# Mutating an antibody Fv against a DUF4143 domain-containing protein

The target was a DUF4143 domain-containing protein from Bacteroidota.

Target sequence: MENLISSLPDGVTPWFYRTAAGAEIDLVIEVNARKKIAIEIKRSLSPSTSKGFAIGSEDVGATDCFIVYPHRERFALNKYTSAIPLLDMMKELRNIRSS

Starting Fv, numbered sequentially along each chain: VH: DVQLQESGPGLVKPSQSLSLTCTVTGYSITSISYWNWIRQFPGNELEWMGYISYDGDIYYNPSLKSRISITRDTSKNQFFLQLNPVTTEDTATYYCARDDIRKRIIAYWGQGTLVTVSA VL: DIKMTQSPSLMSASPGEKVTMTCSASSSIELVYWYQQKPRSSPKPWIYLTDRLISGVPARFSGSGSGTSYSLTISSMEAEDAATYYCQQNSRSPETFGAGTKLEIK

Modelled complex:
């Protein structure tokens, strides 16, 4: 978590999202008016999508969804969500463009 | 408002190439979304064929993988379908469509173009 | 590939009747999406994230389900509801549609 937050440019404010109905997003990042990133962090080497992450992503208006996991390969879980290594996610966050 | 329009030949001979253009107005194809090709067979069955994403990533339905190509021209705000070779079983109405990425649903469809594959 | 099976393929309902149609997945998925298609028209988005209505869809429509079993319900049939309804999954690539349920008015 802290490594991801420290990778953010100045003026980018992260938050988390959770509902009683089971929607959960570990980190939400608003890049600009048209781009919002949702991140779920998992310890599994074989990450999978969840209903709660998909619903939470719509609730917060996420445009890009990632599951950060402890392996080396970045790959698509489906059209909307990619599994991504921590270091690769940190690189993505360092390179986001501010509006 | 976003509008999508399919264009291309309505008749193609077997063993030749099917080529279609989707012209998009009211939204840039490089803005965050997914740009799909979907076809509907004469029995009304829908088949998702593949997409090209806003940043140029491509995914094809494995059932079509050896025959399908999806490309784009961002300067014209167009994306394209090629299917080669075709058989009479490729006769269908072809749609181009854009996702609503937040709702994760294919929200904006063209009107469709019938392509008949016949000798 | 995940196969989506819709049942029934064809049904009729009188005005005011409750209508329920089903959509089954060949393996467990998280969410389904529904489209309405009328003759000579493109499919229209109708229900997303299993149970959320697209803007402009009448409140008499609802969606439900989980795992491998999902449904679309119309609480009180109206003539304008006559159409073909398709379910779709996009939890696993490739995205797949059901074969549709054609709903007719009596």
């Amino acid at each position: 978590m802290e490594n991801l937050i420290s990778s953010l440019p100045d003026g980018v404010t992260p938050w988390f999202y959770r509902t009683a109905a089971g929607a959960e997003i570990d980190l939400v990042i608003e890049v600009n008016a048209r781009k919002k990133i949702a991140i779920e962090i998992k310890r599994s080497l074989s990450p999978s999508t969840s209903k709660g992450f998909a619903i939470g992503s719509e609730d917060v208006g996420a445009t890009d969804c990632f599951i950060v996991y402890p392996h080396r390969e970045r790959f698509a879980l489906n059209k909307y969500t990619s599994a991504i290594p921590l270091l690769d996610m940190m690189k993505e966050l360092r390179n986001i463009r501010s509006s | 408002d976003v509008q999508l329009q399919e264009s291309g030949p309505g008749l193609v001979k077997p063993s030749q190439s099917l080529s279609l253009t989707c012209t998009v107005t009211g939204y840039s194809i490089t803005s965050i979304s997914y740009w799909n090709w979907i076809r509907q067979f004469p029995g009304n069955e829908l088949e998702w064929m593949g997409y090209i994403s806003y940043d140029g990533d491509i995914y094809y339905n494995p059932s079509l993988k050896s025959r399908i190509s999806i490309t784009r021209d961002t300067s014209k705000n167009q994306f394209f379908l090629q299917l080669n070779p075709v058989t009479t079983e490729d006769t269908a109405t072809y749609y181009c469509a854009r996702d609503d990425i937040r709702k994760r649903i294919i929200a904006y469809w063209g009107q469709g173009t019938l392509v008949t594959v016949s000798a | 590939d995940i196969k989506m099976t819709q049942s029934p393929s064809l049904m009729s309902a009188s005005p005011g009747e409750k209508v329920t149609m089903t959509c089954s997945a060949s393996s467990s998925i998280e969410l389904v999406y529904w489209y309405q298609q009328k003759p000579r028209s493109s499919p229209k988005p109708w229900i997303y994230l299993t149970d959320r209505l697209i803007s402009g869809v009448p409140a008499r429509f609802s969606g439900s389900g989980s795992g491998t079993s999902y449904s679309l319900t119309i609480s009180s049939m109206e003539a304008e509801d006559a159409a073909t309804y398709y379910c779709q999954q996009n939890s696993r690539s490739p995205e797949t549609f059901g074969a549709g349920t054609k709903l007719e008015i009596k």

All structures and effects on binding described here were predicted by computation, not measured in a laboratory.

## Round 1: VH N36S and VL S93K

Predicted binding of this variant was about level with the starting design. VH Ser36 lost the hydrogen bond from Asn36 to target Lys79, while VL Lys93 packed against target Asn78, which serine had only grazed. The effects may have cancelled, and neither mutation was kept.

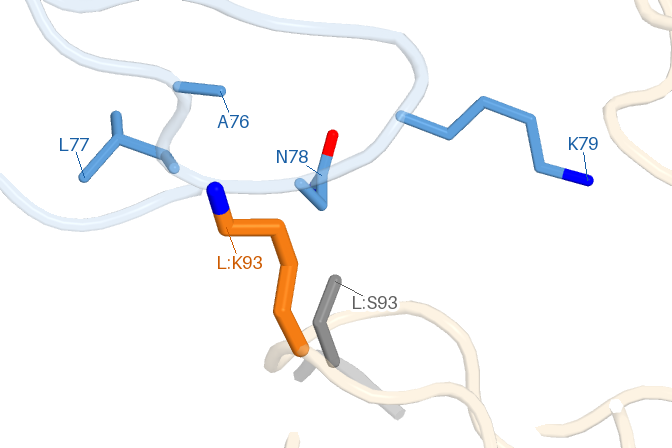
VL S93K near target Asn78 and Lys79, with the old side chain gray, the new one orange and target residues blue. Here and below, any dashes link polar atoms that lie close in one sampled model; some don't hold up in repeat predictions, and the text doesn't count them.

## Round 2: VH Y54F/D99S

This pair gave roughly unchanged predicted affinity and was not retained. VH Phe54 lacked the hydroxyl that had bonded to target Asp64. VH Asp99 had formed a salt bridge with target Lys79 and a hydrogen bond to target Tyr80. Serine gave up both but hydrogen-bonded to the lysine, suggesting that a small polar group could suffice.

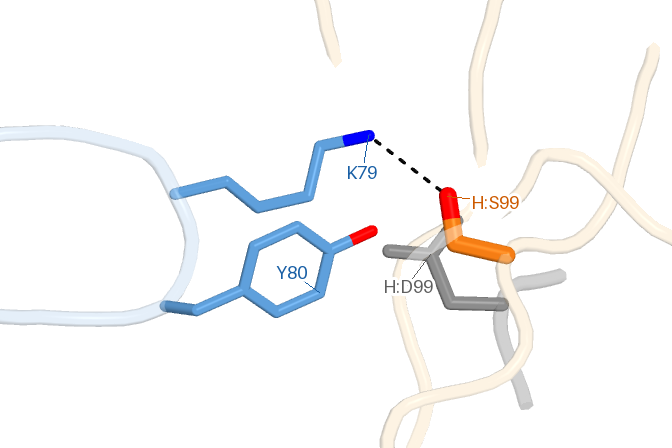
VH D99S with target Lys79 and Tyr80.

## Round 3: VH D99L and VL E95Q

With these mutations, computed affinity fell far below that of the starting design. Both original side chains had formed salt bridges with target Lys79. Removing the two charges together was a plausible cause, although no reliable complex was obtained to show it.

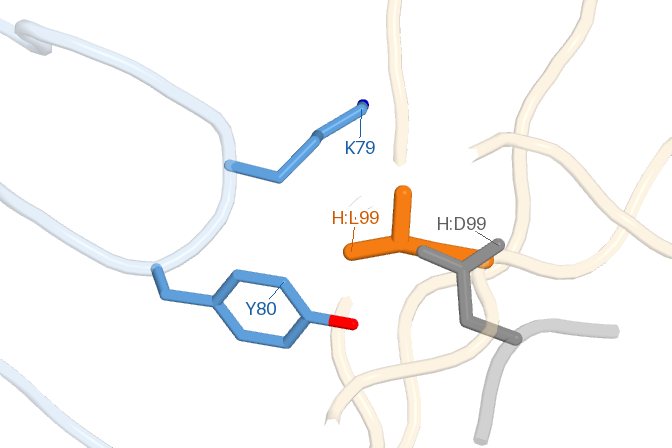
VH D99L with target Lys79 and Tyr80.

## Round 4: VH Y51F/R104Y and VL L49N

Introducing these mutations led to much looser predicted binding. Originally, VH Tyr51 had rested against target Lys79, VH Arg104 against target Ala54 and Tyr80, and VL Leu49 against target Glu58. The variant could not be placed with confidence, so the responsible change remained unknown.

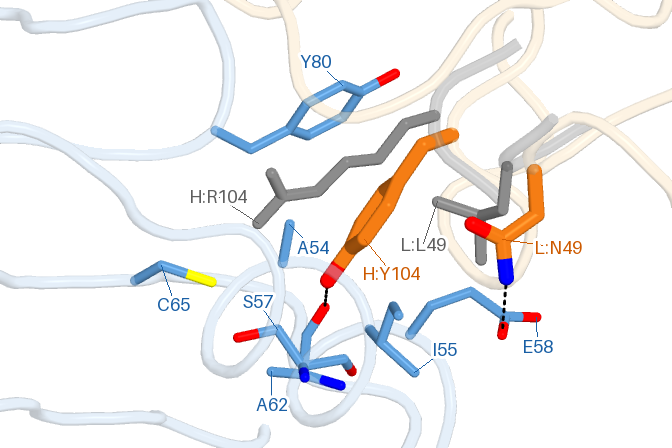
VH R104Y and VL L49N with target Ala54, Glu58 and Tyr80.

## Round 5: VH R104V and VL S91L

When binding was modelled, the result was a large loss, and the starting design remained the best design so far. VH Arg104 and VL Ser91 had made backbone hydrogen bonds to target Tyr80 and Asn78, respectively. The new binding geometry was too uncertain to explain the loss.

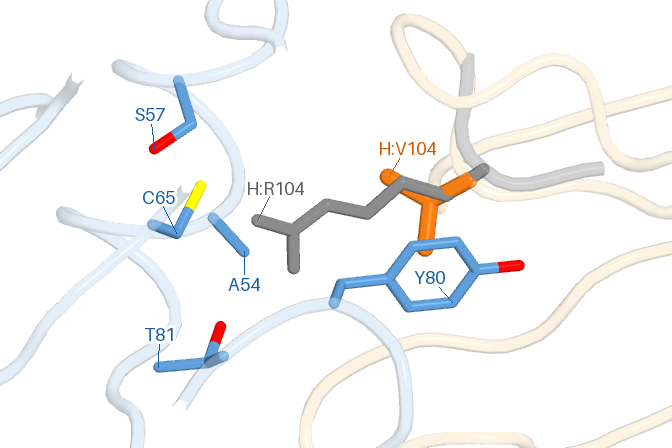
VH R104V with target Ala54 and Tyr80.

## Round 6: VH Y51E/R104M and VL Y48N

This combination brought a loss of predicted affinity. VH Glu51 gained a salt bridge to target Lys79, but VH Met104 held target Tyr80 without reaching Ala54, and VL Asn48 lost the tyrosine's hydrogen bond and packing with target Glu58. Hydrogen bonds from VH Asn36 and Tyr54 also disappeared. The new charge pair apparently could not compensate.

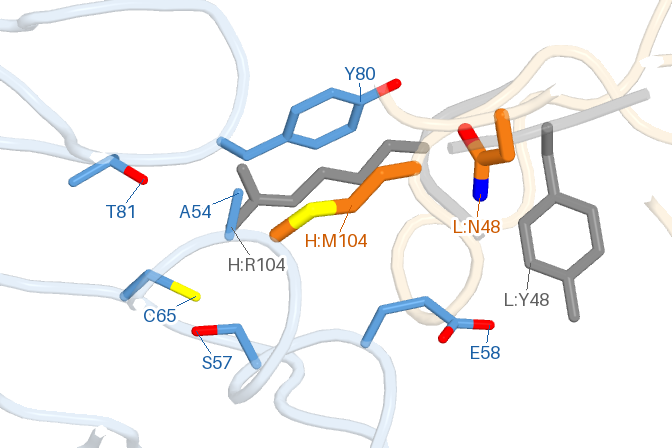
VH R104M and VL Y48N with target Ala54, Glu58 and Tyr80.

## Round 7: VH Y51V and VL S91D/S93F

Computed affinity increased, making this variant the best design so far. VH Val51 still packed against target Lys79. VL Asp91 kept the backbone bond to target Asn78 and took over from VL Glu30 in hydrogen-bonding to target Thr49. VL Phe93 covered target Asn78 and Lys79, which serine had scarcely reached, and VH Tyr59 met target Ala76. The ring's broader surface may have helped, but the three mutations were tested, and carried forward, together.

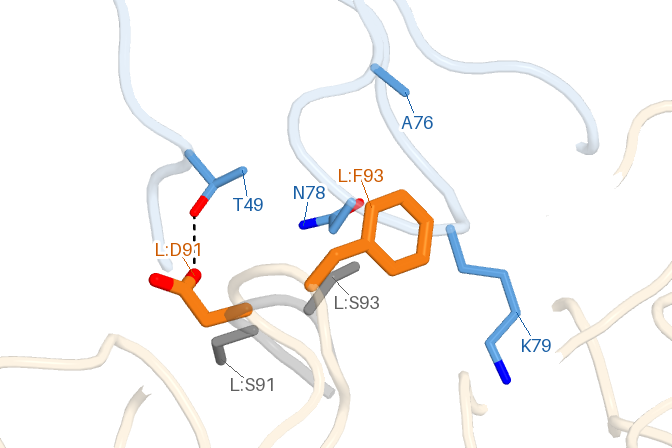
VL S91D/S93F with target Thr49, Asn78 and Lys79.

## Round 8: VH I32F/R104S

Adding this pair loosened predicted binding relative to the round 7 design. VH Phe32 retained contact with target Thr63 but not Lys35. The short VH Ser104 still touched target Tyr80, but lost its backbone bond there and the packing against target Ala54. Either mutation could have been responsible.

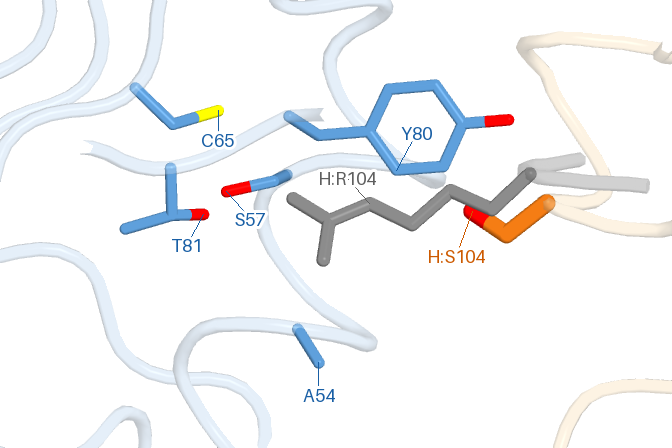
VH R104S with target Ala54 and Tyr80.

## Round 9: VH Y34R/R104H

Modelled binding came out about equal to the best design so far, which stayed in place. VH Arg34 reproduced the tyrosine's hydrogen bond to the target Lys79 backbone and its packing against target Lys79 and Tyr80. VH His104 kept only the packing against target Tyr80, so arginine's other contacts seemed dispensable in this combination.

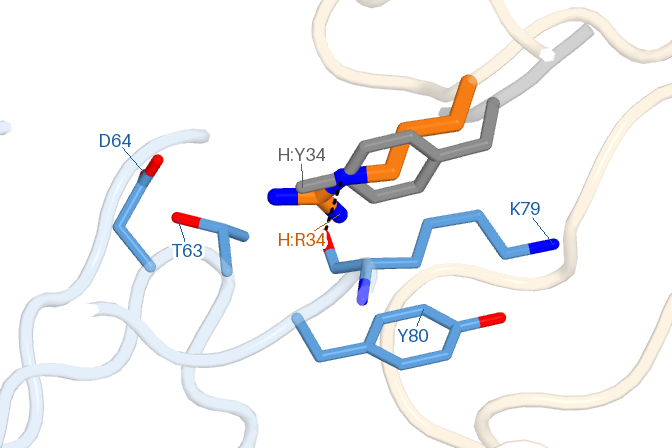
VH Y34R with target Lys79 and Tyr80.

## Round 10: VH S31E/N36E/I101H

These mutations yielded near parity in predicted affinity and were not kept. VH Glu31 formed a new salt bridge with target Arg34, and VH Glu36 turned a hydrogen bond to target Lys79 into another. However, VH His101 retained target Thr63 while losing Tyr80, and VH Ile32 and Val51 also lost packing. Those losses, or the cost of stripping water from charges, may have offset the bridges.

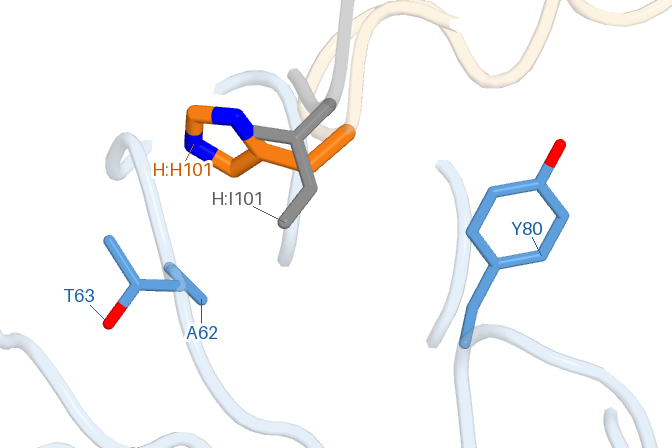
VH I101H with target Thr63 and Tyr80.

## Round 11: VL D91V/F93S

Computed affinity decreased with this pair. VL Val91 preserved the backbone bond to target Asn78, but its nonpolar side chain could not hydrogen-bond to target Thr49. VL Ser93 exchanged the ring's packing for a main-chain bond to target Leu77. This supported a contribution from at least one of the VL mutations of round 7.

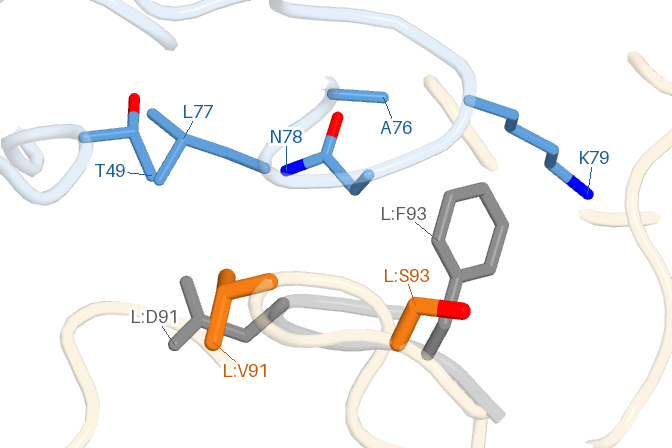
VL D91V/F93S with target Thr49, Leu77, Asn78 and Lys79.

## Round 12: VH S31N and VL E95Y

Introducing these mutations made predicted binding much looser. VH Asn31 only brushed target Arg34. VL Tyr95 packed against target Asn78 and Lys79 and bonded to the lysine's backbone, but the glutamate's salt bridge was gone, as was the backbone bond from VH Arg104 to target Tyr80. Packing appeared a poor substitute for that charge.

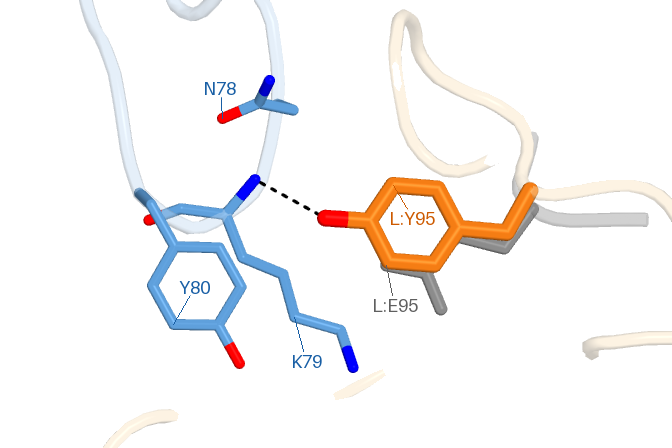
VL E95Y with target Asn78, Lys79 and Tyr80.

## Round 13: VH I32Y/R102S and VL F93T

The modelled result was a loss of binding relative to the best design so far. VH Tyr32 no longer packed against target Lys35 and Thr63, VH Ser102 lost the arginine's hold on target Glu58 and Gly61, and VL Thr93 hardly reached target Asn78. With all three sites weakened, none could be singled out.

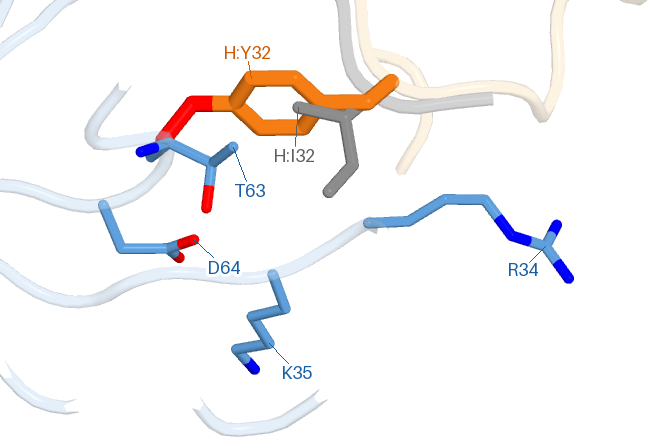
VH I32Y with target Lys35, Thr63 and Asp64.

## Round 14: VH R102L/I106R

This pair produced a large drop in predicted affinity. VH Leu102 stayed against target Gly61 but lost the hydrogen bond to the target Glu58 backbone. VH Arg106 placed a positive charge beside target Lys79, which lost its contacts with VH Asn36 and Val51. Repulsion was a likely contributor.

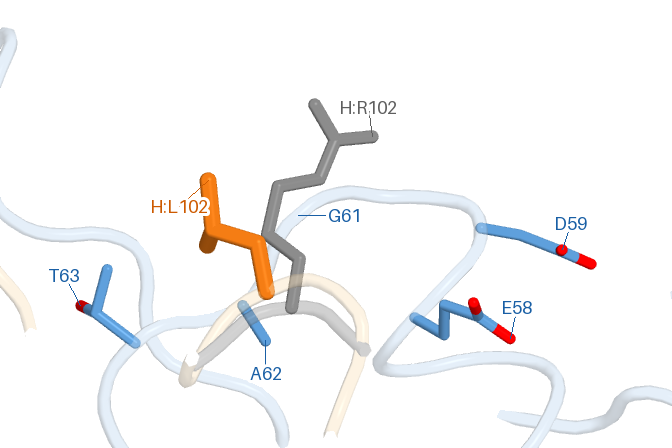
VH R102L with target Glu58 and Gly61.

## Round 15: VH T30V/D99H

Computed affinity decreased sharply. Neither residue at VH position 30 engaged the target steadily, which pointed toward VH His99. It packed against target Lys79 and Tyr80 without the aspartate's salt bridge or hydrogen bond. Together with the serine and leucine variants, this suggested a need for a small side chain able to bond to the lysine.

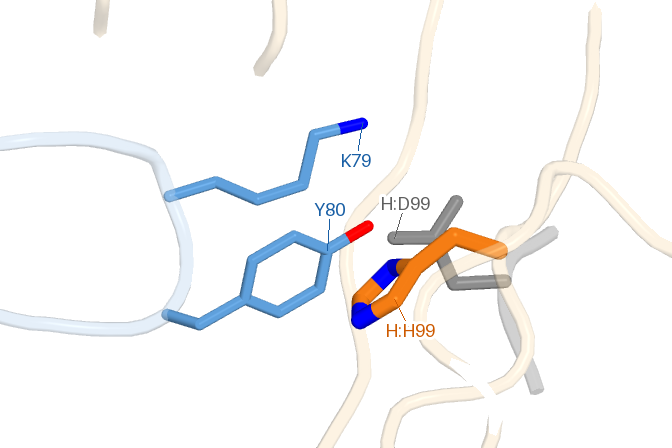
VH D99H with target Lys79 and Tyr80.

## Round 16: VH Y34H/R102N

Adding this pair to the round 7 design tightened predicted binding, and both mutations were carried forward. VH His34 preserved the tyrosine's contacts with target Lys79 and Tyr80. VH Asn102 stayed against target Gly61 and hydrogen-bonded to the backbone of target Ala62 instead of Glu58, while VL Tyr48 gained a hydrogen bond to that glutamate. A shorter side chain may have suited this target loop, although the histidine could also have contributed.

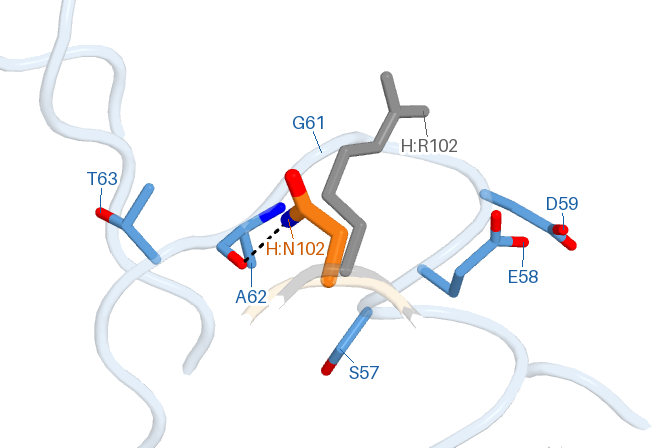
VH R102N with target Glu58, Gly61 and Ala62.

## Round 17: VH Y59I/R104S and VL F93S

Modelling showed a large loss of binding against the round 16 design. VH Ile59 contacted target Lys79 instead of Ala76, VH Ser104 kept target Tyr80 but lost Ala54, and VL Ser93 again traded packing for a main-chain bond to target Leu77. VH Asn102 also let go of target Gly61 and Ala62. Shrinking three side chains together probably loosened the fit.

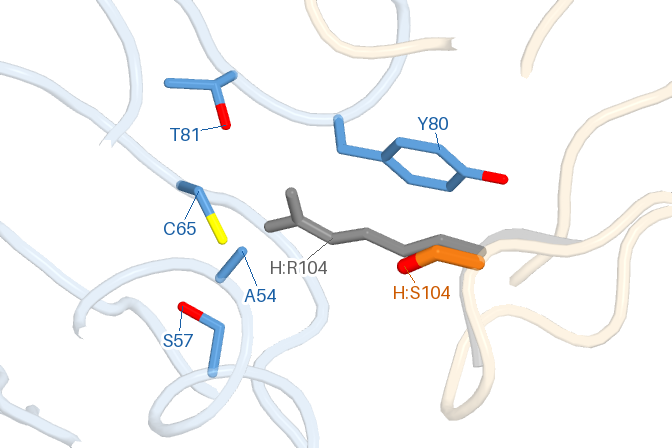
VH R104S with target Ala54 and Tyr80.

## Round 18: VH N102P and VL D51S

This pair brought a gain in predicted affinity and was kept. VH Pro102 gave up the hydrogen bond to target Ala62 but packed against target Glu58 as well as Gly61, and VH Lys103 also met that glutamate. Proline may have steadied the binder's loop in a favorable shape. VL position 51 made no lasting contact before or after, though an indirect effect of removing its charge remained possible.

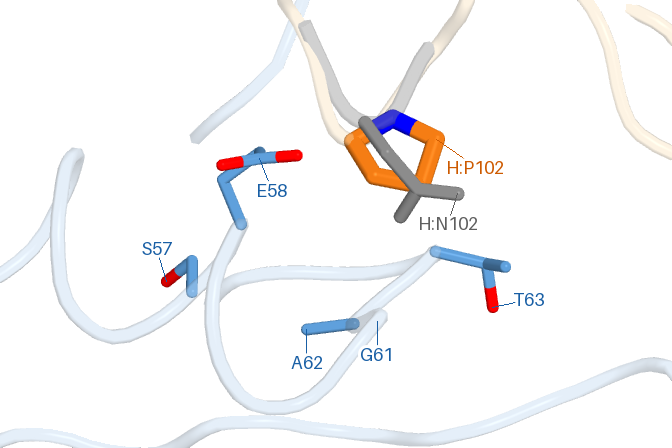
VH N102P with target Glu58 and Gly61.

## VH Y34H/Y51V/R102P and VL D51S/S91D/S93F

The best design overall combined the mutations of rounds 7, 16 and 18. It was predicted to bind far better than the starting design, and its interface was modelled with confidence.

Final sequence: VH: DVQLQESGPGLVKPSQSLSLTCTVTGYSITSISHWNWIRQFPGNELEWMGVISYDGDIYYNPSLKSRISITRDTSKNQFFLQLNPVTTEDTATYYCARDDIPKRIIAYWGQGTLVTVSA VL: DIKMTQSPSLMSASPGEKVTMTCSASSSIELVYWYQQKPRSSPKPWIYLTSRLISGVPARFSGSGSGTSYSLTISSMEAEDAATYYCQQNDRFPETFGAGTKLEIK

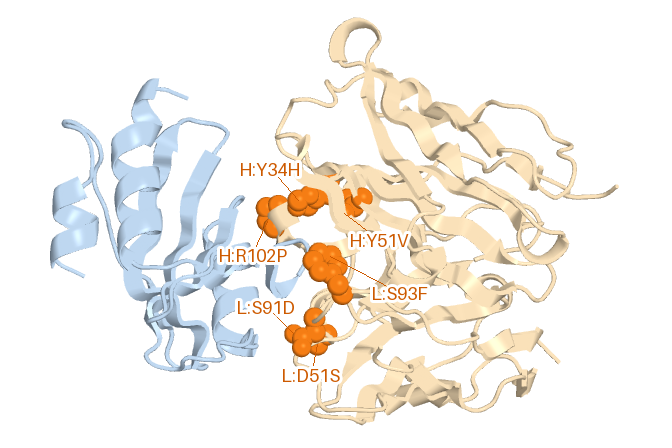
The final complex, with the target pale blue, the binder pale orange and side chains that differ from the start as orange spheres.

## What the predictions favored

The interface centered on the target's Lys79 and Tyr80. The predictions favored glutamate at VL 95 and aspartate at VH 99, where serine was tolerated, along with a residue at VH 34 that could both pack and donate a hydrogen bond. Beside them, VL Asp91 and an aromatic ring at VL 93 together suited target Thr49, Asn78 and Lys79.

Around target Glu58 and Gly61, the preferred designs had a compact asparagine or proline at VH 102 and retained VL Tyr48, Leu49 and Arg52, the last pairing with target Glu58 and Asp59. They also kept the aliphatic VH Ile32 against target Lys35 and Thr63, and the long VH Arg104 across target Ala54 and Tyr80.

Because mutations always came in groups, these preferences were inferences. The changes to avoid appeared to be bulky residues at VH 99, loss of the charge at VL 95, a positive charge at VH 106, aromatic rings at VH 32 and small residues at VH 104. Extra salt bridges did not ensure a predicted gain when packing was lost along with them.